# Design review: a nanobody against an aspartate kinase from Synergistales

The target is an aspartate kinase from Synergistales, possibly a single domain of it. Enzymes of this family catalyse the first step in making the aspartate-derived amino acids. The binder is a nanobody of 122 residues, and both chains are numbered sequentially, not by an antibody scheme.

Target sequence: MSKAADKPETFDGRAVDSVTCDRDVAKVAILGVPDVPGIAARLFSRLAERDIKVGMIIQSIMRGGVNDIAFLVRRDILGKAIEACREVAKEIGSQGVTFDAEIGRVTVTGPGVSERPEVPYRVFSTLAQEGINIDMISSTHESITCVVESSDVERAAQALRRCFLS

Starting nanobody sequence: QVQLQESGGGLVQAGGSLRLSCAKSGRTGSIFAAGWFRQAPGKEREFVAAILLYSGSTNYADSVKGRFTILRDKGMNTAYLQMNSLEPEDTAVYYCAAKLTDRGDPDEFDFWGQGTQVTVSS

Computed backbone of the complex, before any changes:
Amino acid sequence: MSKAADKPETFDGRAVDSVTCDRDVAKVAILGVPDVPGIAARLFSRLAERDIKVGMIIQSIMRGGVNDIAFLVRRDILGKAIEACREVAKEIGSQGVTFDAEIGRVTVTGPGVSERPEVPYRVFSTLAQEGINIDMISSTHESITCVVESSDVERAAQALRRCFLS
Amino acid sequence: QVQLQESGGGLVQAGGSLRLSCAKSGRTGSIFAAGWFRQAPGKEREFVAAILLYSGSTNYADSVKGRFTILRDKGMNTAYLQMNSLEPEDTAVYYCAAKLTDRGDPDEFDFWGQGTQVTVSS
Repeated sequence: MSKAADKPETFDGRAVDSVTCDRDVAKVAILGVPDVPGIAARLFSRLAERDIKVGMIIQSIMRGGVNDIAFLVRRDILGKAIEACREVAKEIGSQGVTFDAEIGRVTVTGPGVSERPEVPYRVFSTLAQEGINIDMISSTHESITCVVESSDVERAAQALRRCFLS
Repeated sequence: QVQLQESGGGLVQAGGSLRLSCAKSGRTGSIFAAGWFRQAPGKEREFVAAILLYSGSTNYADSVKGRFTILRDKGMNTAYLQMNSLEPEDTAVYYCAAKLTDRGDPDEFDFWGQGTQVTVSS
């Protein structure tokens, strides 16, 4: 079978169109959220009331009937988001709030993301070869986004560009 | 894991000033709160000051209000403690502490330094 470097029989274009960076993000997490219906709606309705835009929402199921909920905000609203989350955490009985402002994200975009099964593998193996931990992963039909430490963002992007665009 | 190291302790005359700094090393996310505590001989460790690193909001023990100031370090990674108008009663080992999450009792801190001696002579 042809390898990822070869043109596939059914795919006639570049698998990845671009690799981009974004350092203007921070993570907020609410820890130990009770696992009951409607709890996420309460959280995000309170954030919406304060005009807090969020991205890359991830929920992790934890032992003991609780979940962690994490999301990204732009850096300029980080303080506002933390304050809102602290208020909501008290209302819903969560275990705490944390944040990380020393992150950034790298996004690989192109039709091959959904159409070529080796593309996700190559993204993750490239970052692993660089020794770059991935904090959060999100994907769409045409993109894979990895959240990494801010100090790793440029190195991650350069390695992925070498992998897909050189 | 966060590791903390205090510096700036020493001997000072009553009425003098001293600045304590806290260096952070190790891998972790952002610190939610930084604090300073102290322990005099024969006494329990007591709260001195704390600061929320994301906002700069501060809290002080009554015994040090108006004399001590906690400020965020550059980059919002730790905090230093400016101590003015020192009194012999301020003599203690001073510890910096870090809280990684806004979890549990507000006075519970997750990581502690080894401490630095401050001695105020009369």

## The site and the starting interface

Every structure, contact and binding change described here was computed by a model; none was measured.

The site joins a helix (Gly79, Ile82, Glu83, Arg86) to neighbouring strands (Leu31, Gln95 to Phe99, Asp100, Glu149) and a loop (Ala101, Glu102). It mixes greasy surface, mainly Ile82 and Phe99, with charged groups.

In the starting nanobody, Arg27 formed a salt bridge with target Glu149. Ser30 lay against Phe99, and its side chain hydrogen-bonded to the backbone of Ala101. Phe32 sat among Ile82, Arg86 and Phe99. Tyr54 covered Gly79, Ile82, Glu83 and Phe99 while hydrogen-bonding to Glu83 and Arg86. In CDR3, the backbone of Leu100 hydrogen-bonded to Thr98, Thr101 touched Leu31 and Thr98, and Asp102 paired with Arg86 through a salt bridge and with Val97 backbone to backbone. This design was the first reference.

## Phenylalanine 32 to methionine, tyrosine 54 to phenylalanine

This candidate changed two neighbouring aromatic contacts: Phe32 in CDR1, against Ile82, Arg86 and Phe99, and Tyr54 in CDR2, with its hydrogen bonds to Glu83 and Arg86. It was predicted to bind far more weakly, and the reference stayed. Met32 kept Ile82 and Phe99 but exchanged Arg86 for Thr98. Phe54 still covered much of the helix but, lacking a hydroxyl, made no hydrogen bonds. That loss may have contributed, though the pair cannot be separated.

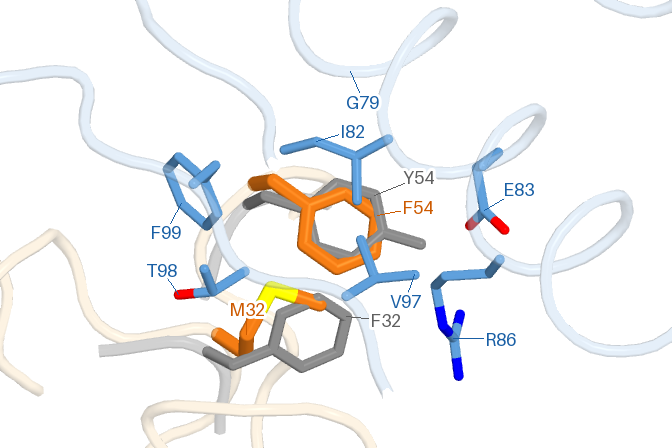
Tyrosine 54 to phenylalanine and phenylalanine 32 to methionine near target Ile82, Glu83, Arg86 and Phe99; old side chains are gray, new ones orange and target residues blue. In every panel, a dashed line is a polar contact in that particular model; the discussion ignores those that don't recur across predictions.

## Tyrosine 54 to leucine, aspartate 102 to arginine

The next candidate replaced Tyr54 again, this time with leucine, and turned Asp102, the partner of target Arg86, into arginine. Predicted affinity was far lower, so the reference was kept. The model could not place either new residue with confidence. A likely factor is charge: arginine at 102 would face Arg86 with a like charge instead of an opposite one.

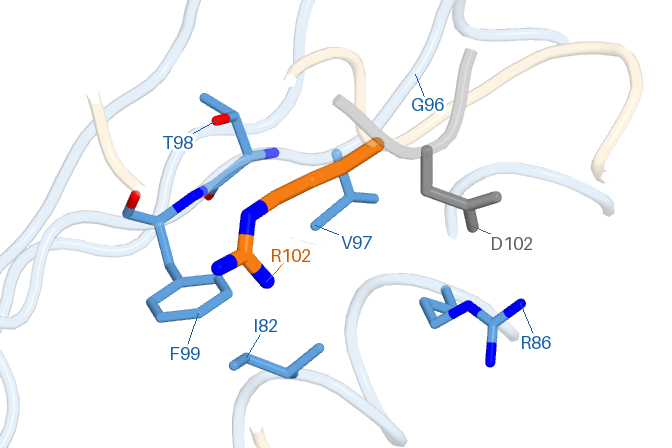
Aspartate 102 to arginine, laid onto the earlier design's pose, near target Arg86, Val97 and Phe99.

## Phenylalanine 32 to tyrosine

Here Phe32 was changed alone. Its ring had rested on Ile82, Arg86 and Phe99, and tyrosine adds only a hydroxyl to it. The candidate was nevertheless expected to be a much weaker binder, and the reference was unchanged. Tyr32 had no reliable placement, so its contacts are unknown. The added polar group may have suited this largely greasy pocket poorly.

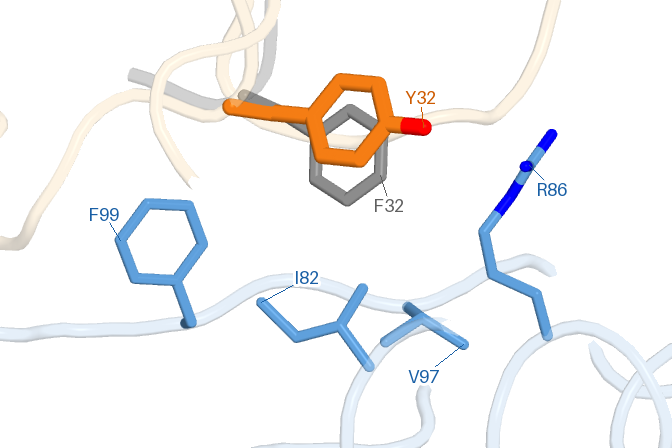
Phenylalanine 32 to tyrosine near target Ile82, Arg86, Val97 and Phe99.

## Lysine 99 to arginine, phenylalanine 109 to tyrosine

Both changes fell in CDR3, at residues with no steady target contact. Predicted binding was stronger, and this candidate became the reference. Neither new side chain reached the target, though the unchanged Phe32 now also touched Val97. The contacts do not explain the gain or say which change mattered.

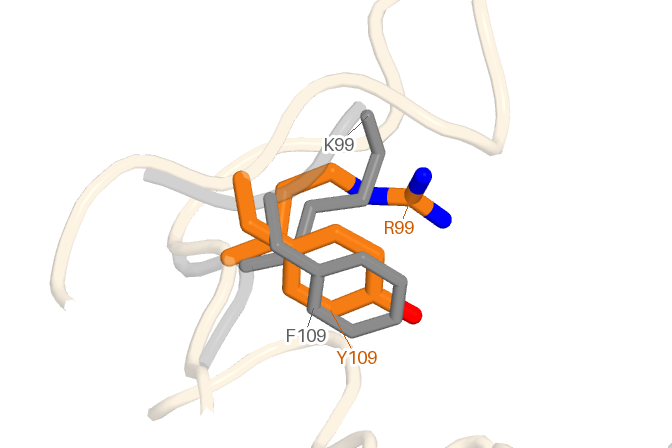
Lysine 99 to arginine and phenylalanine 109 to tyrosine, with no target residue close enough to be drawn.

## Glycine 29 to asparagine, serine 30 to lysine, leucine 52 to glutamine

Ser30 was the main contact here: it lay on Phe99, bonded to it backbone to backbone, and its side chain hydrogen-bonded to the backbone of Ala101. Gly29 only grazed Phe99 and Asp100, and Leu52 in CDR2 only brushed Arg86. The triple change ranked far lower, leaving the reference in place. None of the three new residues could be placed confidently. Lysine is much longer than serine and may not have fitted the same close contact, but the other two changes share the blame.

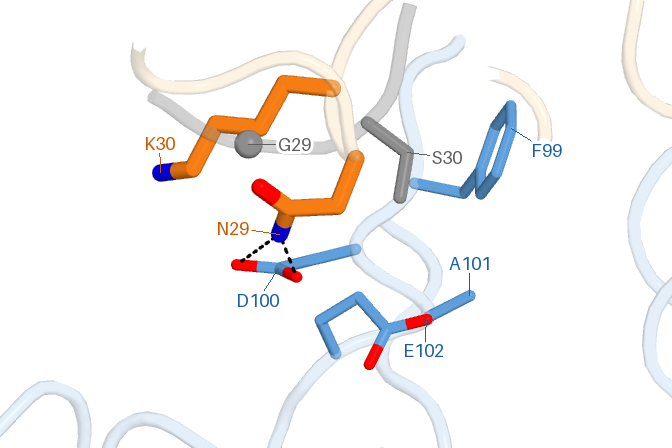
Serine 30 to lysine and glycine 29 to asparagine near target Phe99, Asp100, Ala101 and Glu102.

## Serine 30 to aspartate, aspartate 102 to isoleucine

This candidate altered both Ser30, at Phe99 and Ala101, and Asp102, at Arg86 and Val97. It was predicted to bind far more weakly and was not carried forward. Again the model gave no trustworthy position for the new residues. Isoleucine has no charge to offer Arg86, which probably hurt; the share due to Asp30 is unclear.

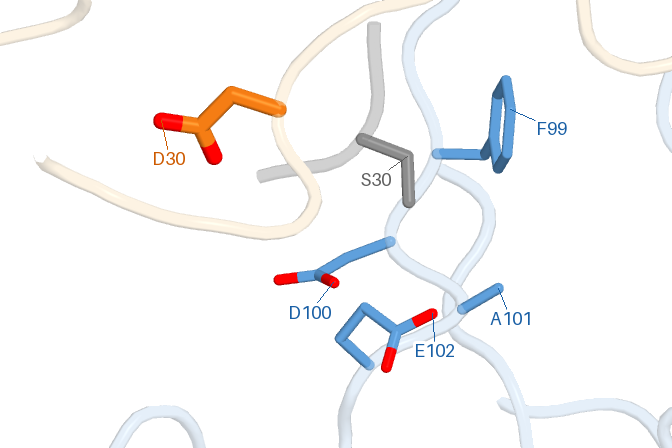
Serine 30 to aspartate, laid onto the earlier design's pose, near target Phe99, Asp100, Ala101 and Glu102.

## Alanine 33 to glycine, threonine 101 to valine, aspartate 107 to asparagine

Of these three residues, only Thr101 in CDR3 touched the target, at Leu31. Ala33 and Asp107 had no steady contact. The candidate was expected to be a stronger binder and became the new reference. Val101 held Leu31 and added Gly96, while Arg99 came near Arg86 and Tyr54 no longer packed against Arg86, though it kept its hydrogen bond there. The greasier valine may suit Leu31 better, but it was never tested apart from the other two changes.

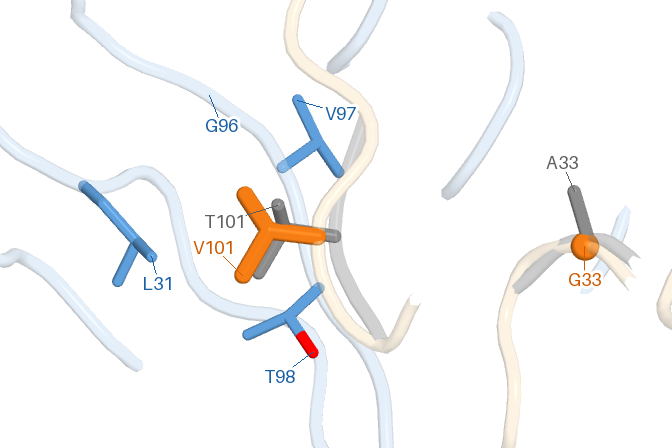
Threonine 101 to valine and alanine 33 to glycine near target Leu31, Gly96, Val97 and Thr98.

## Leucine 52 to phenylalanine, tyrosine 54 to arginine

Both changes lay in CDR2. Leu52 barely reached Arg86, whereas Tyr54 covered Gly79, Ile82, Glu83 and Phe99 and hydrogen-bonded to Glu83 and Arg86. Predicted affinity fell far below that of the reference, which was retained. Neither replacement had a dependable pose. Arginine at 54 gives up the aromatic ring and brings positive charge towards Arg86, a plausible cost.

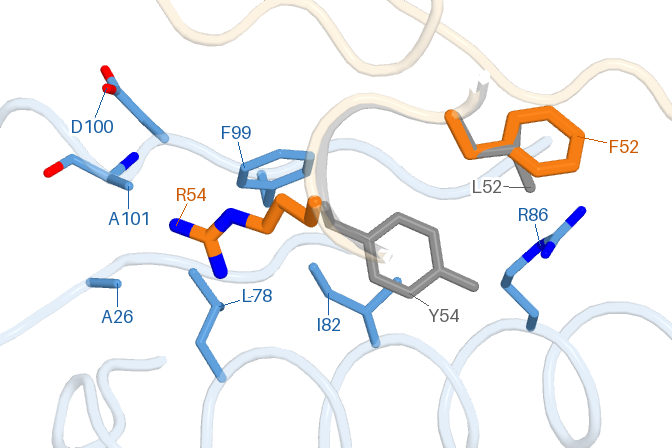
Tyrosine 54 to arginine and leucine 52 to phenylalanine, laid onto the earlier design's pose, near target Ile82, Arg86 and Phe99.

## Threonine 28 to serine, leucine 52 to arginine, tyrosine 109 to phenylalanine

Thr28 and Tyr109 had no steady target contact, and Leu52 only skimmed Arg86. The third change undid one already in the reference. The candidate ranked far lower, and the reference stood. Ser28 just reached Asp100, Phe109 touched nothing, and Arg52 sat close to Arg86 while Arg99 moved away from it. Like charges at 52 may have counted against it, yet the reference already tolerated Arg99 nearby, so the cause remains open.

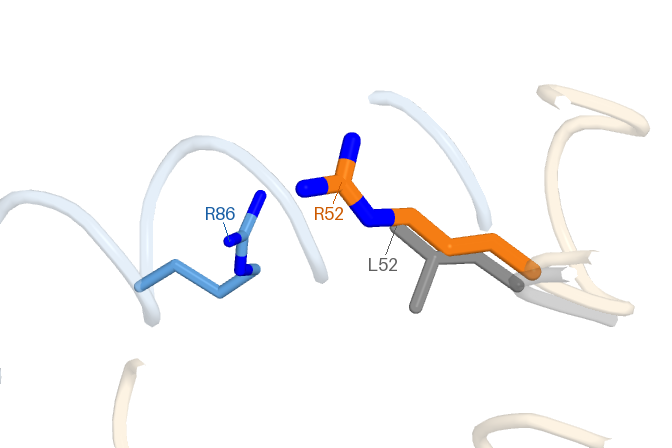
Leucine 52 to arginine near target Arg86.

## Threonine 28 to asparagine, serine 30 to arginine

Thr28 made no steady contact, while Ser30 packed on Phe99 and hydrogen-bonded to the backbone of Ala101. With both changed, predicted binding was weaker, and the reference did not move. Arg30 formed a salt bridge with Asp100 but lost both of those contacts. Asn28 grazed Asp100 and Glu102, and Gly29 gained a backbone bond to Ala101. The new charge pair apparently did not repay what serine had supplied.

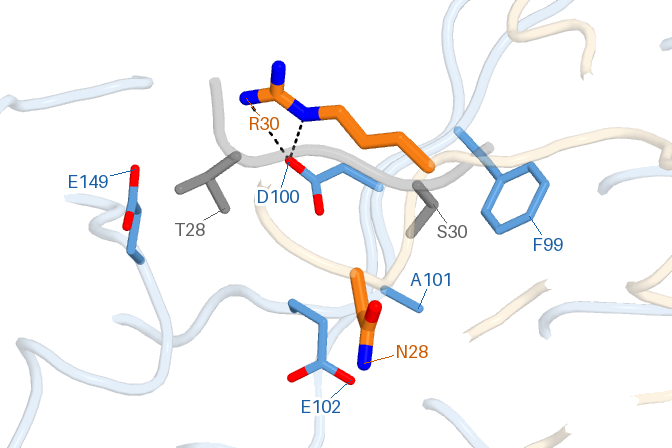
Serine 30 to arginine and threonine 28 to asparagine near target Phe99, Asp100, Ala101 and Glu102.

## Aspartate 102 to serine

This single change tested Asp102, which held Arg86 by a salt bridge and Val97 by a backbone pair. The candidate was predicted to bind far more weakly, so the reference remained. Ser102 kept the backbone pair and still hydrogen-bonded to Arg86, but it carries no negative charge, the likeliest reason for the drop. Contacts shifted in CDR1 too: Ser30 lost Phe99 and Ala101, while Arg27 gained a salt bridge with Glu102.

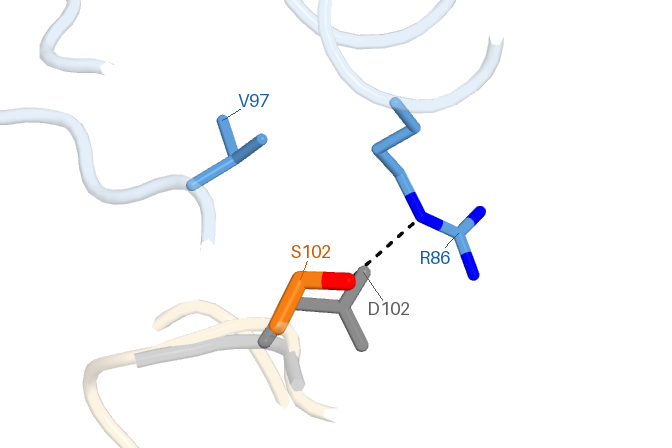
Aspartate 102 to serine near target Arg86 and Val97.

## Threonine 28 to tyrosine

Thr28, at the edge of the site in CDR1, had no steady contact with the target. Replacing it with a large aromatic residue left predicted affinity essentially unchanged, and the reference was kept. Tyr28 found no steady contact either, which fits the flat result, although Tyr54 packed on Arg86 again.

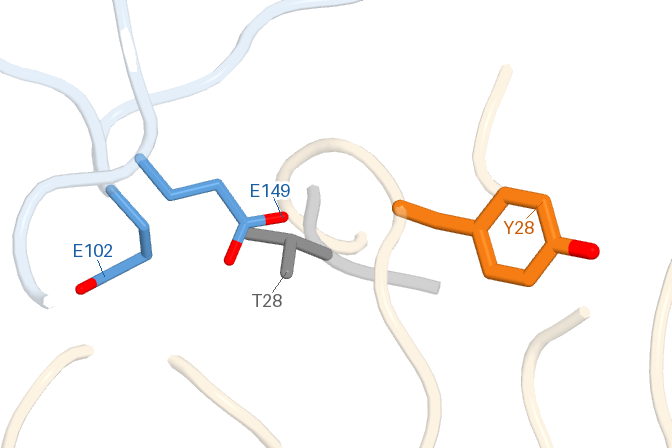
Threonine 28 to tyrosine near target Glu102 and Glu149.

## Tyrosine 54 to histidine, aspartate 102 to glycine

Two anchors changed together: Tyr54 on the helix and Phe99, and Asp102 at Arg86. The candidate was expected to be a far weaker binder and was set aside. His54 kept Ile82 and Glu83 but lost Gly79, Phe99 and the bond to Arg86. Gly102 kept only the backbone pair with Val97. With no side chain, glycine cannot form the salt bridge, a probable part of the loss.

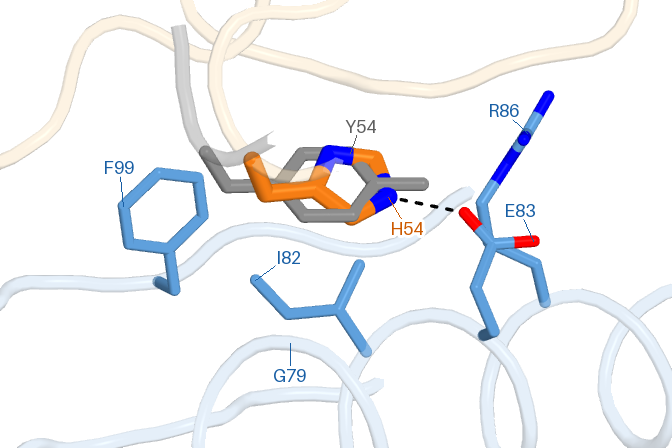
Tyrosine 54 to histidine near target Gly79, Ile82, Glu83, Arg86 and Phe99.

## Threonine 28 to histidine, phenylalanine 32 to tyrosine, aspartate 102 to tryptophan

Thr28 was free of the target, Phe32 packed on Ile82, Arg86, Val97 and Phe99, and Asp102 held Arg86 and Val97. Changing all three gave a far lower predicted affinity, and the reference stayed. No new residue was placed with confidence. Tryptophan is bulky and cannot replace aspartate's charge, while tyrosine at 32 had already ranked far lower alone.

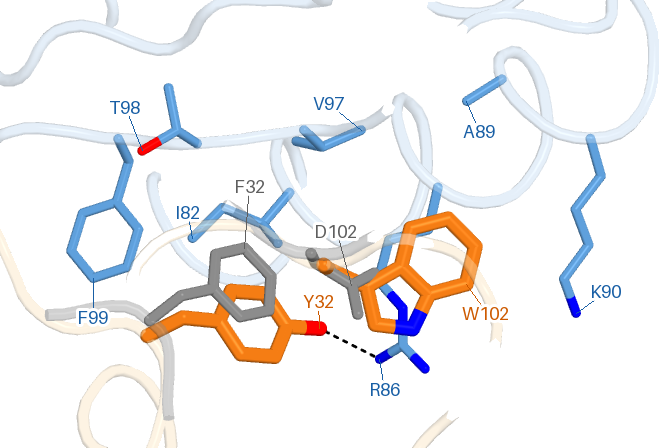
Phenylalanine 32 to tyrosine and aspartate 102 to tryptophan near target Ile82, Arg86, Val97 and Phe99.

## Leucine 53 to methionine

Leu53, in CDR2, had no steady target contact. Changing it to methionine gave a candidate predicted to bind more tightly, and it replaced the reference. Met53 did not touch the target either. The framework residue Met76 gained packing on Phe99, but how the change at 53 led to that is not evident.

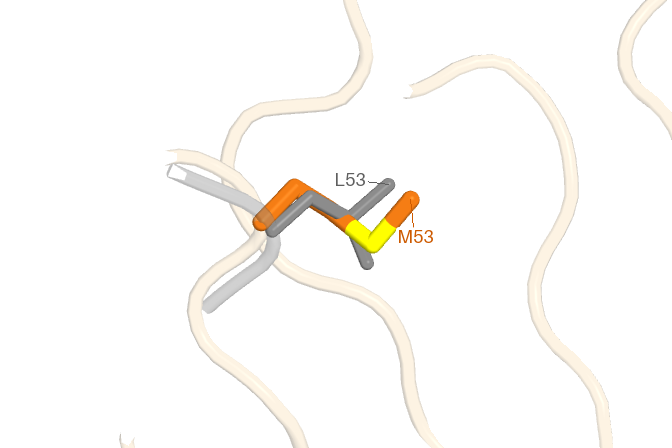
Leucine 53 to methionine, with no target residue close enough to be drawn.

## The final design

The best design overall was this last reference, carrying arginine 99, tyrosine 109, glycine 33, valine 101, asparagine 107 and methionine 53. It was predicted to bind far more tightly than the starting nanobody, with a confidently modelled interface.

Final nanobody sequence: QVQLQESGGGLVQAGGSLRLSCAKSGRTGSIFGAGWFRQAPGKEREFVAAILMYSGSTNYADSVKGRFTILRDKGMNTAYLQMNSLEPEDTAVYYCAARLVDRGDPNEYDFWGQGTQVTVSS

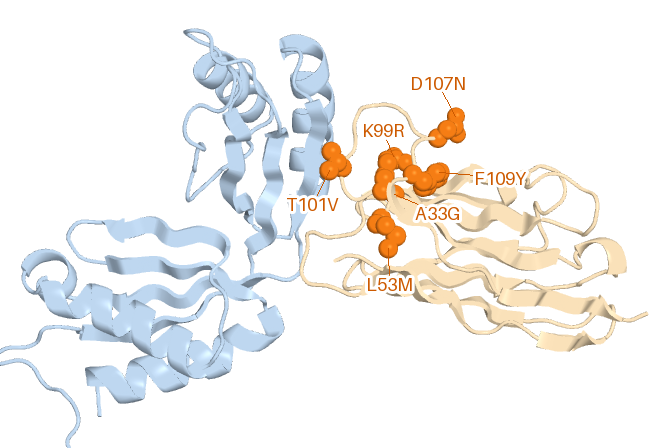
The whole final complex, with the target in pale blue, the nanobody in pale orange and the side chains that differ from the start shown as orange spheres.

## What this target wants from a binder

The predictions favor an acid at 102 facing target Arg86. Every replacement there ranked far lower, including serine alone, so neutral and positive side chains are best avoided. They also favor phenylalanine at 32, against Ile82 and Phe99: tyrosine failed to match it alone, and methionine did so in a paired change.

Tyrosine at 54 appears to be worth keeping for its combination of ring and hydrogen bonds. Phenylalanine, leucine, arginine and histidine all ranked far lower, though always beside another change. A small polar serine at 30 is favored over lysine, aspartate or arginine, with the same caution. Arg27, opposite Glu149, was never varied, so its value is presumed from its salt bridge.

Valine at 101 is a reasonable choice against Leu31, but its own contribution is unproven. Position 28 tolerated tyrosine and offers little leverage so far. Replacements at 52 all sat in losing combinations, which argues for leaving leucine there without proving it matters. Finally, the predicted gains all came from candidates that left the main anchors alone, and mostly from residues that do not touch the target. The predictions therefore favor holding 30, 32, 54 and 102 fixed and exploring around them.